# A nanobody against a Streptomyces DUF6197 protein

The starting design is a 125-residue nanobody that the model cannot place on its target with any confidence. The target is a DUF6197 family protein from Streptomyces, possibly a single domain of it.

Target sequence: MTPEEILNSAADIIRRDGWYQGDNDNGDSSRGPVCLMGAIGRACTGNSRASIVDTMGDFEPGWEAAGDAVQRVVATIGTDYVGNWNDRRERTAEDVLLTLKKAAND

Starting nanobody: QVQLVESGGGSVQAGGSLRLSCVASGDTSSIYAMGWFRQAPGKEREGVAALITEDGRTYYADSVKGRFTVSLDNAKNTVYLQMNSLKPEDTALYYCAALAVRGDYSSYFNFIIYWGQGTQVTVSA

Folding the sequences together gives this model.
Amino acid sequence: MTPEEILNSAADIIRRDGWYQGDNDNGDSSRGPVCLMGAIGRACTGNSRASIVDTMGDFEPGWEAAGDAVQRVVATIGTDYVGNWNDRRERTAEDVLLTLKKAAND
Amino acid sequence: QVQLVESGGGSVQAGGSLRLSCVASGDTSSIYAMGWFRQAPGKEREGVAALITEDGRTYYADSVKGRFTVSLDNAKNTVYLQMNSLKPEDTALYYCAALAVRGDYSSYFNFIIYWGQGTQVTVSA
């Protein structure tokens, strides 16, 4: 998957499964509501709680492409603390979907 | 934010050696892994070597195993790539990368990758 495909898939996952503030998901790592970072994890692995360490055994394209996808989000929101941004009280699912769309289009 | 500055690139004859360095600065406390990628003209960027900072595990691309060694000096926040027995096909722009975990969920898919600007390595036949 390219970074663009990952970000578009993460948006589709939020539309399908719902948006969550808190941990990467609400306790259902494969189908429950997810935060922004959890959506990227589910898009890459099917599991919103997958560790990056689990993907470092060799230089698989998913590891690098996932990193680049997250960096596009960082550039869009202006902070590398993506979880804190997701969890702000005023944040909405619409904000997150717009962010993913902007990051996917560069 | 993390900044990465590579150095040590240059031109060398086939069979020669070079040592690349990458100094990390900024918010380095959450760096989980550091490594080296390379991109030759007309090719996709590829992984070369990586090191997990916490336990020292290393990973190498098959094309460089036995010739390249990645190492870390924690006191200097510096990762090295020792490149021996260099071949013309090793010619590329070499990028340092750092993988940082952000937030309270260090075991989850909450990571940021930072890239250096690259250092050129040219190996003449």

All structures and binding changes here are computational predictions, not laboratory observations. Residues are numbered sequentially along each chain, without an antibody numbering scheme. Every substitution is in the nanobody, and each mutant is compared with the parent sequence, the best design up to that point.

## CDR3 and neighbouring CDR2

What happens when CDR3 receives L to Y at position 99, F to W at 111 and I to S at 113? Computed binding stays about level. Neither design has a reliable pose, so there are no contacts to compare, and the parent sequence is kept.

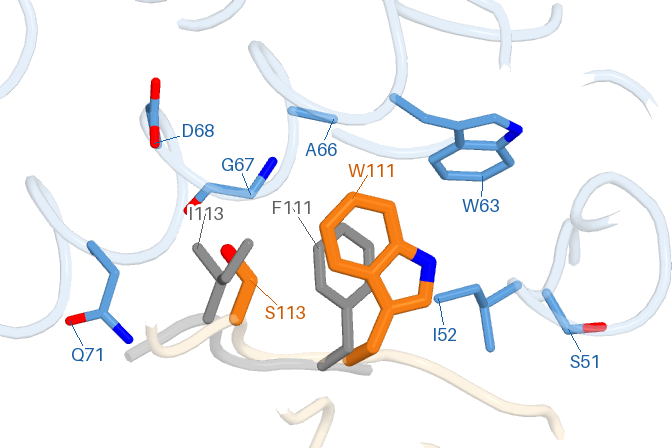
F to W at 111 and I to S at 113 near target I52, W63 and Q71, with old side chains gray, new ones orange and target residues blue. Only one of the repeated predictions is pictured each time, with dashes for its possible hydrogen bonds; the text follows the consensus of the predictions, so the two can differ.

What about A to S at position 50 in CDR2, with S to R at 107 and F to W at 111 in CDR3? Computed binding goes up sharply, and this mutant becomes the parent sequence. A definite pose emerges, with W111 against target M37, I52, A66, G67 and V70, a largely nonpolar helical patch suited to a broad ring. S50 hydrogen-bonds to the backbone of target M56 and rests against target F59, while R107 makes no lasting contact. No single substitution can take the credit, especially as the previous mutant also carried W111.

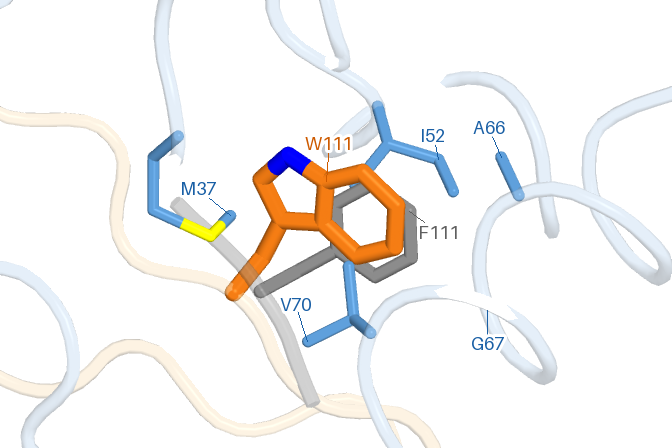
F to W at 111, with target M37, I52, A66, G67 and V70.

How does N to I at position 110 in CDR3 fare? It is predicted to weaken binding greatly. N110 hydrogen-bonds to the backbone of target D80, V82 and G83 and lies against V82. Isoleucine has no polar group to take over from the amide, which probably explains why the mutant has no dependable pose.

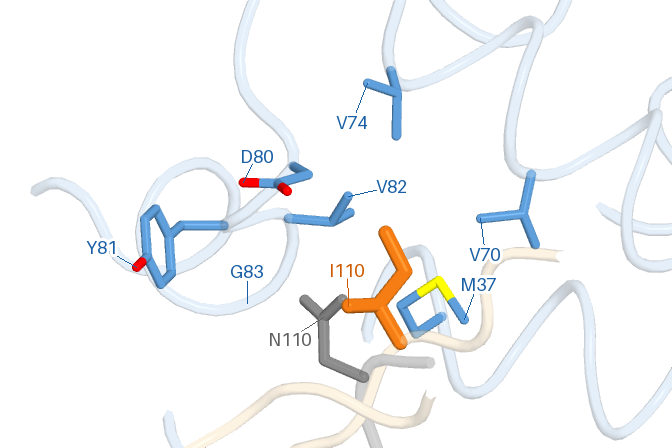
N to I at 110, with target D80, Y81, V82 and G83.

What follows from W to F at position 111 and I to D at 112? Computed binding goes down steeply, and the pose becomes uncertain. Phenylalanine offers less surface for the patch that W111 covers. I112 lies against target D80, so an aspartate there could bring two negative charges together. Either substitution, or both, may be responsible.

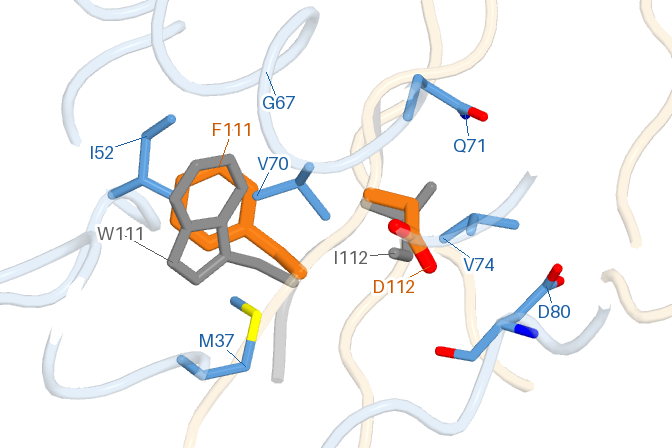
W to F at 111 and I to D at 112, overlaid on the parent's pose, with target I52, V70 and D80.

## The CDR loops around target V53 and Y81

What is the effect of Y to H at position 32 in CDR1 and F to Y at 109 in CDR3? The pair is predicted to strengthen binding, and both enter the parent sequence. H32 touches target V53, as tyrosine did. Y109 keeps phenylalanine's contact with target S51 and also reaches V53. That wider contact may help, but the two substitutions are not tested separately.

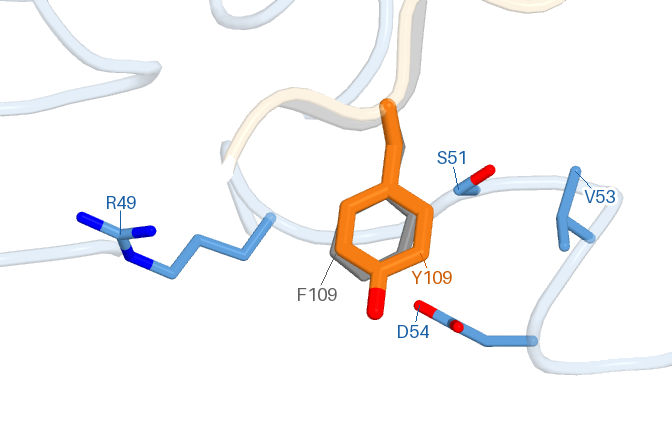
F to Y at 109, with target R49, S51, V53 and D54.

How does the design respond to G to P at position 103 in CDR3? Computed binding goes down a long way. G103 only grazes target Y81 and N84, and proline holds no steady contact. Elsewhere, nanobody D27 loses its hydrogen bond to target Y81, and nanobody F37 moves from target F59 to E64. Gains, including a salt bridge from nanobody R57 to target D54, do not compensate. Proline's restricted backbone may reshape the loop and shift the whole interface.

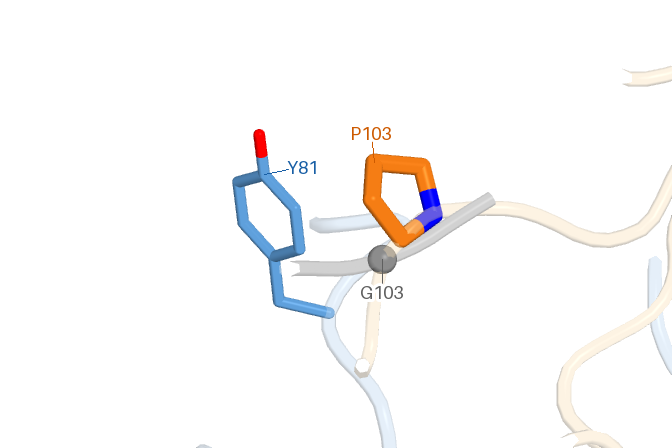
G to P at 103 near target Y81, with the parent overlaid on the mutant's pose.

What does L to T at position 99 in CDR3 do? It is predicted to weaken binding. Leucine sits against target I52, whereas threonine meets target M56, and nanobody N110 loses its hydrogen bond to the backbone of target D80. The shorter, more polar side chain seems a poorer match for these hydrophobic residues.

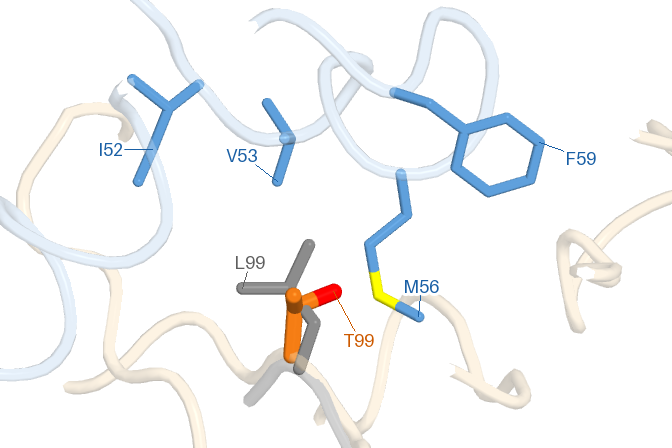
L to T at 99, with target I52, V53, M56 and F59.

What comes of combining D to S at position 27 in CDR1, S to R at 50 in CDR2 and Y to W at 114 in CDR3? Computed binding goes down heavily, with no trustworthy pose left. In the parent sequence, D27 hydrogen-bonds to target Y81 despite lying near the like-charged target D80. S50 touches target F59, and Y114 hydrogen-bonds to and rests on target D80. Arginine may crowd its site, and tryptophan lacks tyrosine's hydroxyl, but the causes cannot be separated.

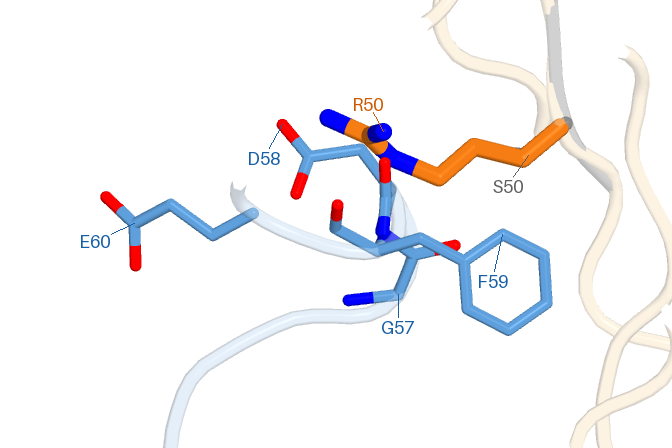
S to R at 50, overlaid on the parent's pose, with target G57, D58, F59 and E60.

Where do D to G at position 104 and W to I at 111, both in CDR3, lead? Together they are predicted to weaken binding severely. Position 104 has no stable contact either way. I111 merely brushes target M37, I52 and V53, giving up tryptophan's contacts with target A66, G67 and V70. Nanobody L99 also leaves target I52, while nanobody F37 and S50 gain target M56. An underfilled patch is a plausible cause, though glycine may also loosen the loop.

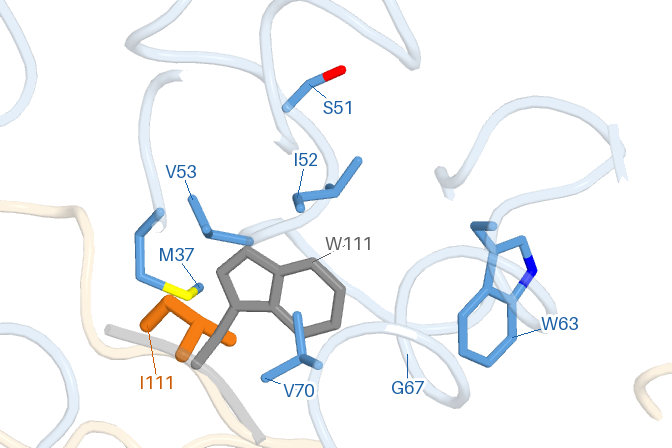
W to I at 111, with target M37, I52, V53, G67 and V70.

## Around target M56 and the interface rim

What results from A to V at position 33 in CDR1? Computed binding goes up, and V33 joins the parent sequence. Alanine makes no consistent contact, but valine reaches target V53 and M56, apparently filling a small hydrophobic gap. Nanobody F37 and I113 also settle against target M56, and nanobody S50 against target G57. Nanobody D27 is no longer close to the negative charge of target D80, although nanobody R45 stops packing against target E64.

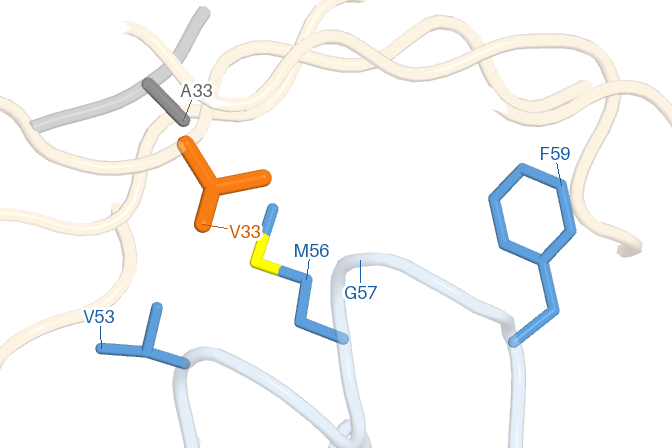
A to V at 33, with target V53, M56, G57 and F59.

How does D to S at position 104 in CDR3 turn out? It is predicted to weaken binding. Neither side chain steadily touches the target, and nanobody Y109 even gains a contact with target D23 and a hydrogen bond to the backbone of target G83. The contacts do not explain the loss.

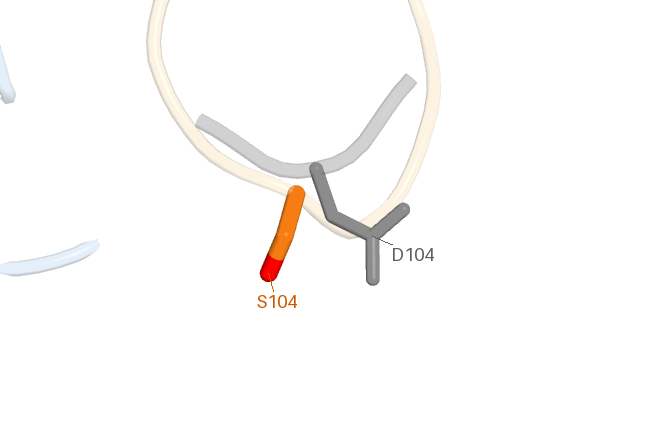
D to S at 104, with no target residue near enough to draw.

What happens with E to R at position 54 in CDR2? Computed binding goes down. Neither residue has a lasting target contact, yet nanobody Q1 and N110 lose hydrogen bonds to target D80, and N110 no longer packs against target V82. The charge reversal may act indirectly, by a route the contacts do not reveal.

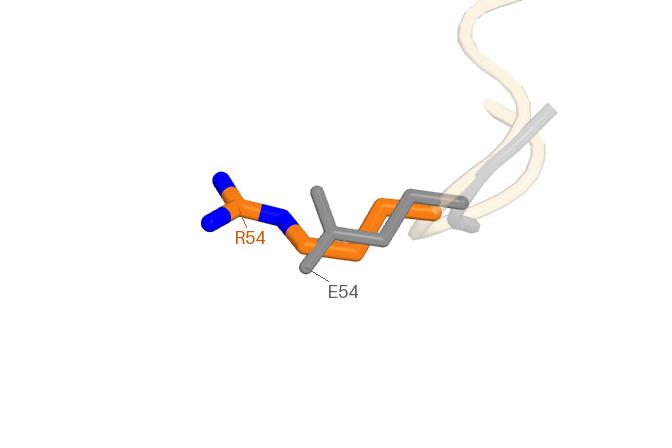
E to R at 54, with no target residue within drawing range.

What about A to M at position 97, at the base of CDR3? Computed binding is essentially unchanged, so the parent sequence stays. Methionine rests against target M56, which alanine only skims. However, nanobody V33 loses target V53, S50 loses target G57, and Q1 loses its hydrogen bond to target D80, while nanobody D27 again approaches that acidic residue. The gain and losses may cancel.

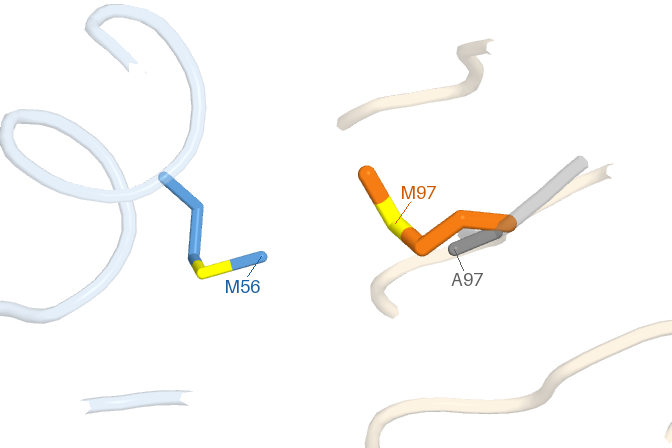
A to M at 97, with target M56.

## The target's D80 loop and surrounding surface

What is the result of V to Y at position 33 in CDR1 and N to L at 110 in CDR3? They are predicted to weaken binding drastically. Y33 makes only glancing contact with target V53, G57 and F59, perhaps being too large for valine's space. L110 lies against target M37 and G83 but loses asparagine's hydrogen bonds, and nanobody Q1 releases target D80. This fits the earlier isoleucine result at 110, though both substitutions may contribute.

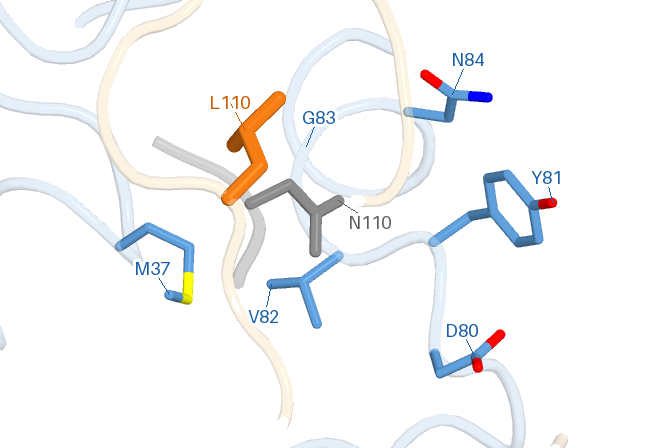
N to L at 110, with target M37, D80, V82 and G83.

How does a mutant with Y to R at position 59 in CDR2, plus W to Y at 111 and I to G at 112 in CDR3, perform? Computed binding goes down sharply, and no convincing pose remains. Y59 normally lies against target G57 and D58, W111 covers the nonpolar patch, and I112 touches target D80. Tyrosine is smaller and more polar than tryptophan, and glycine has no side chain, so lost packing is a likely but unisolated cause.

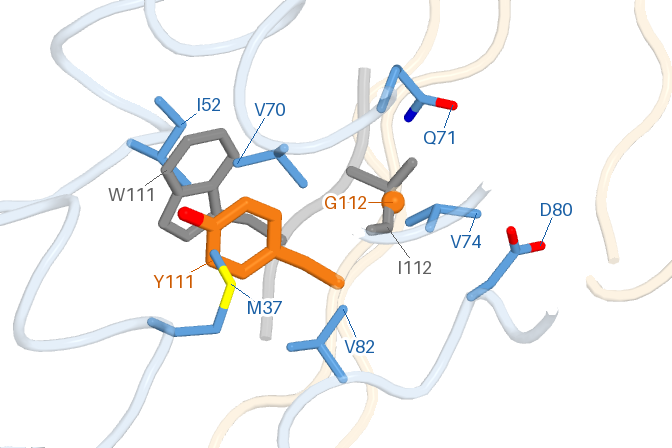
W to Y at 111 and I to G at 112, with target M37, I52, V70 and D80.

What follows when E to R at position 54 in CDR2 accompanies R to F at 107 in CDR3? The combination is predicted to weaken binding greatly. Neither original residue holds a steady contact, nor does R54, and F107 just grazes target N24 and R49. Nanobody Q1 and D27 lose their hydrogen bonds to target D80 and Y81, respectively. The drop exceeds that with R54 alone, suggesting that F107 adds a cost, for reasons its contacts leave unclear.

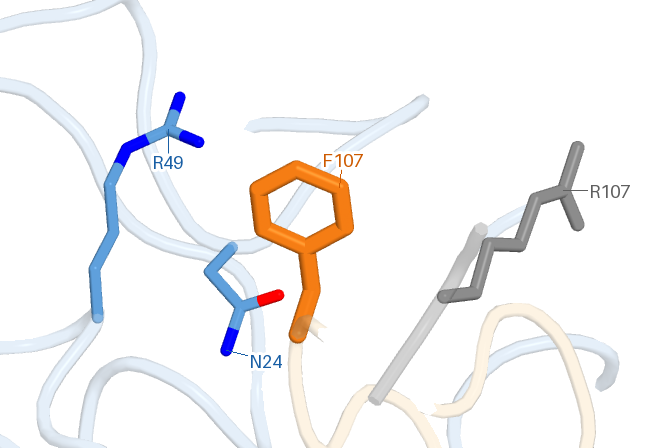
R to F at 107 near target N24 and R49, with the parent overlaid on the mutant's pose.

What does Y to P at position 114 in CDR3 do? Computed binding goes down steeply, and the model can no longer place the nanobody reliably. Y114 hydrogen-bonds to target D80. Proline cannot donate that bond and may also distort the backbone beside residues 110 to 113.

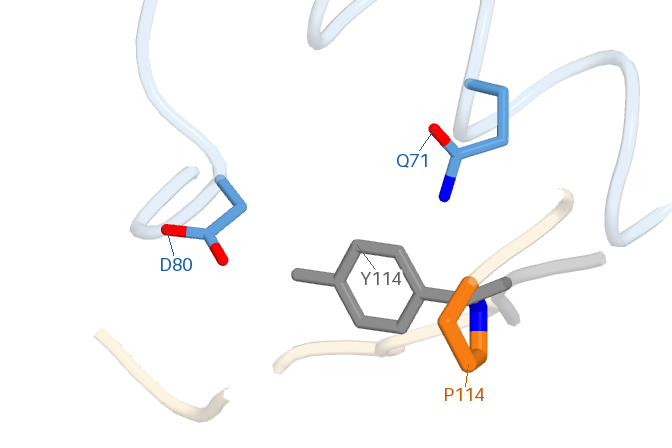
Y to P at 114, with target Q71 and D80.

## The whole interface

The best design carries H32, V33, S50, R107, Y109 and W111. It has a confidently modelled interface and is predicted to bind far more strongly than the start.

Its sequence: QVQLVESGGGSVQAGGSLRLSCVASGDTSSIHVMGWFRQAPGKEREGVASLITEDGRTYYADSVKGRFTVSLDNAKNTVYLQMNSLKPEDTALYYCAALAVRGDYSRYYNWIIYWGQGTQVTVSA

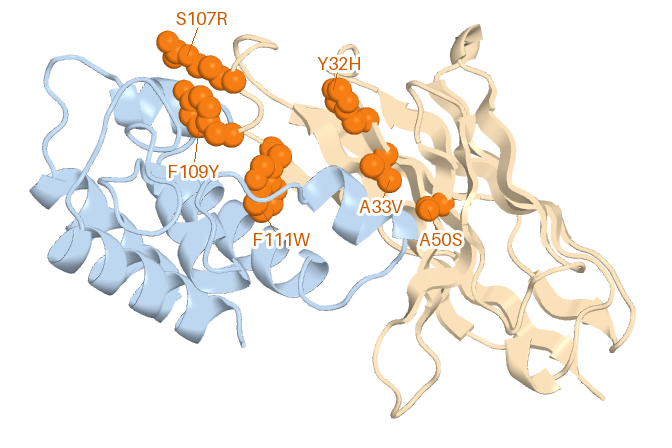
The final complex, with the target pale blue, the nanobody pale orange and side chains that differ from the start as orange spheres.

The predictions favor hydrophobic coverage of the target's helices. Nanobody W111 spans target M37, I52, A66, G67 and V70, and every mutant replacing it has much weaker computed binding, though each carries other substitutions. Compact V33 and longer L99 suit target V53 and M56, supported by nanobody F37 and I113 on target M56 and W63. Small, polar S50 hydrogen-bonds to the backbone of target G57, and nanobody R45 forms a salt bridge with target E64.

At the target's D80 loop and adjoining V82 and G83, the predictions favor polar partners: nanobody N110 for the backbone, Y114 for a hydrogen bond to D80, and R102 for a salt bridge with it. They disfavor aliphatic residues at 110, proline at 103 or 114, and threonine at 99, while extra bulk at 97 brings no clear benefit. They also favor keeping nanobody E54 and D104, even though neither steadily touches the target.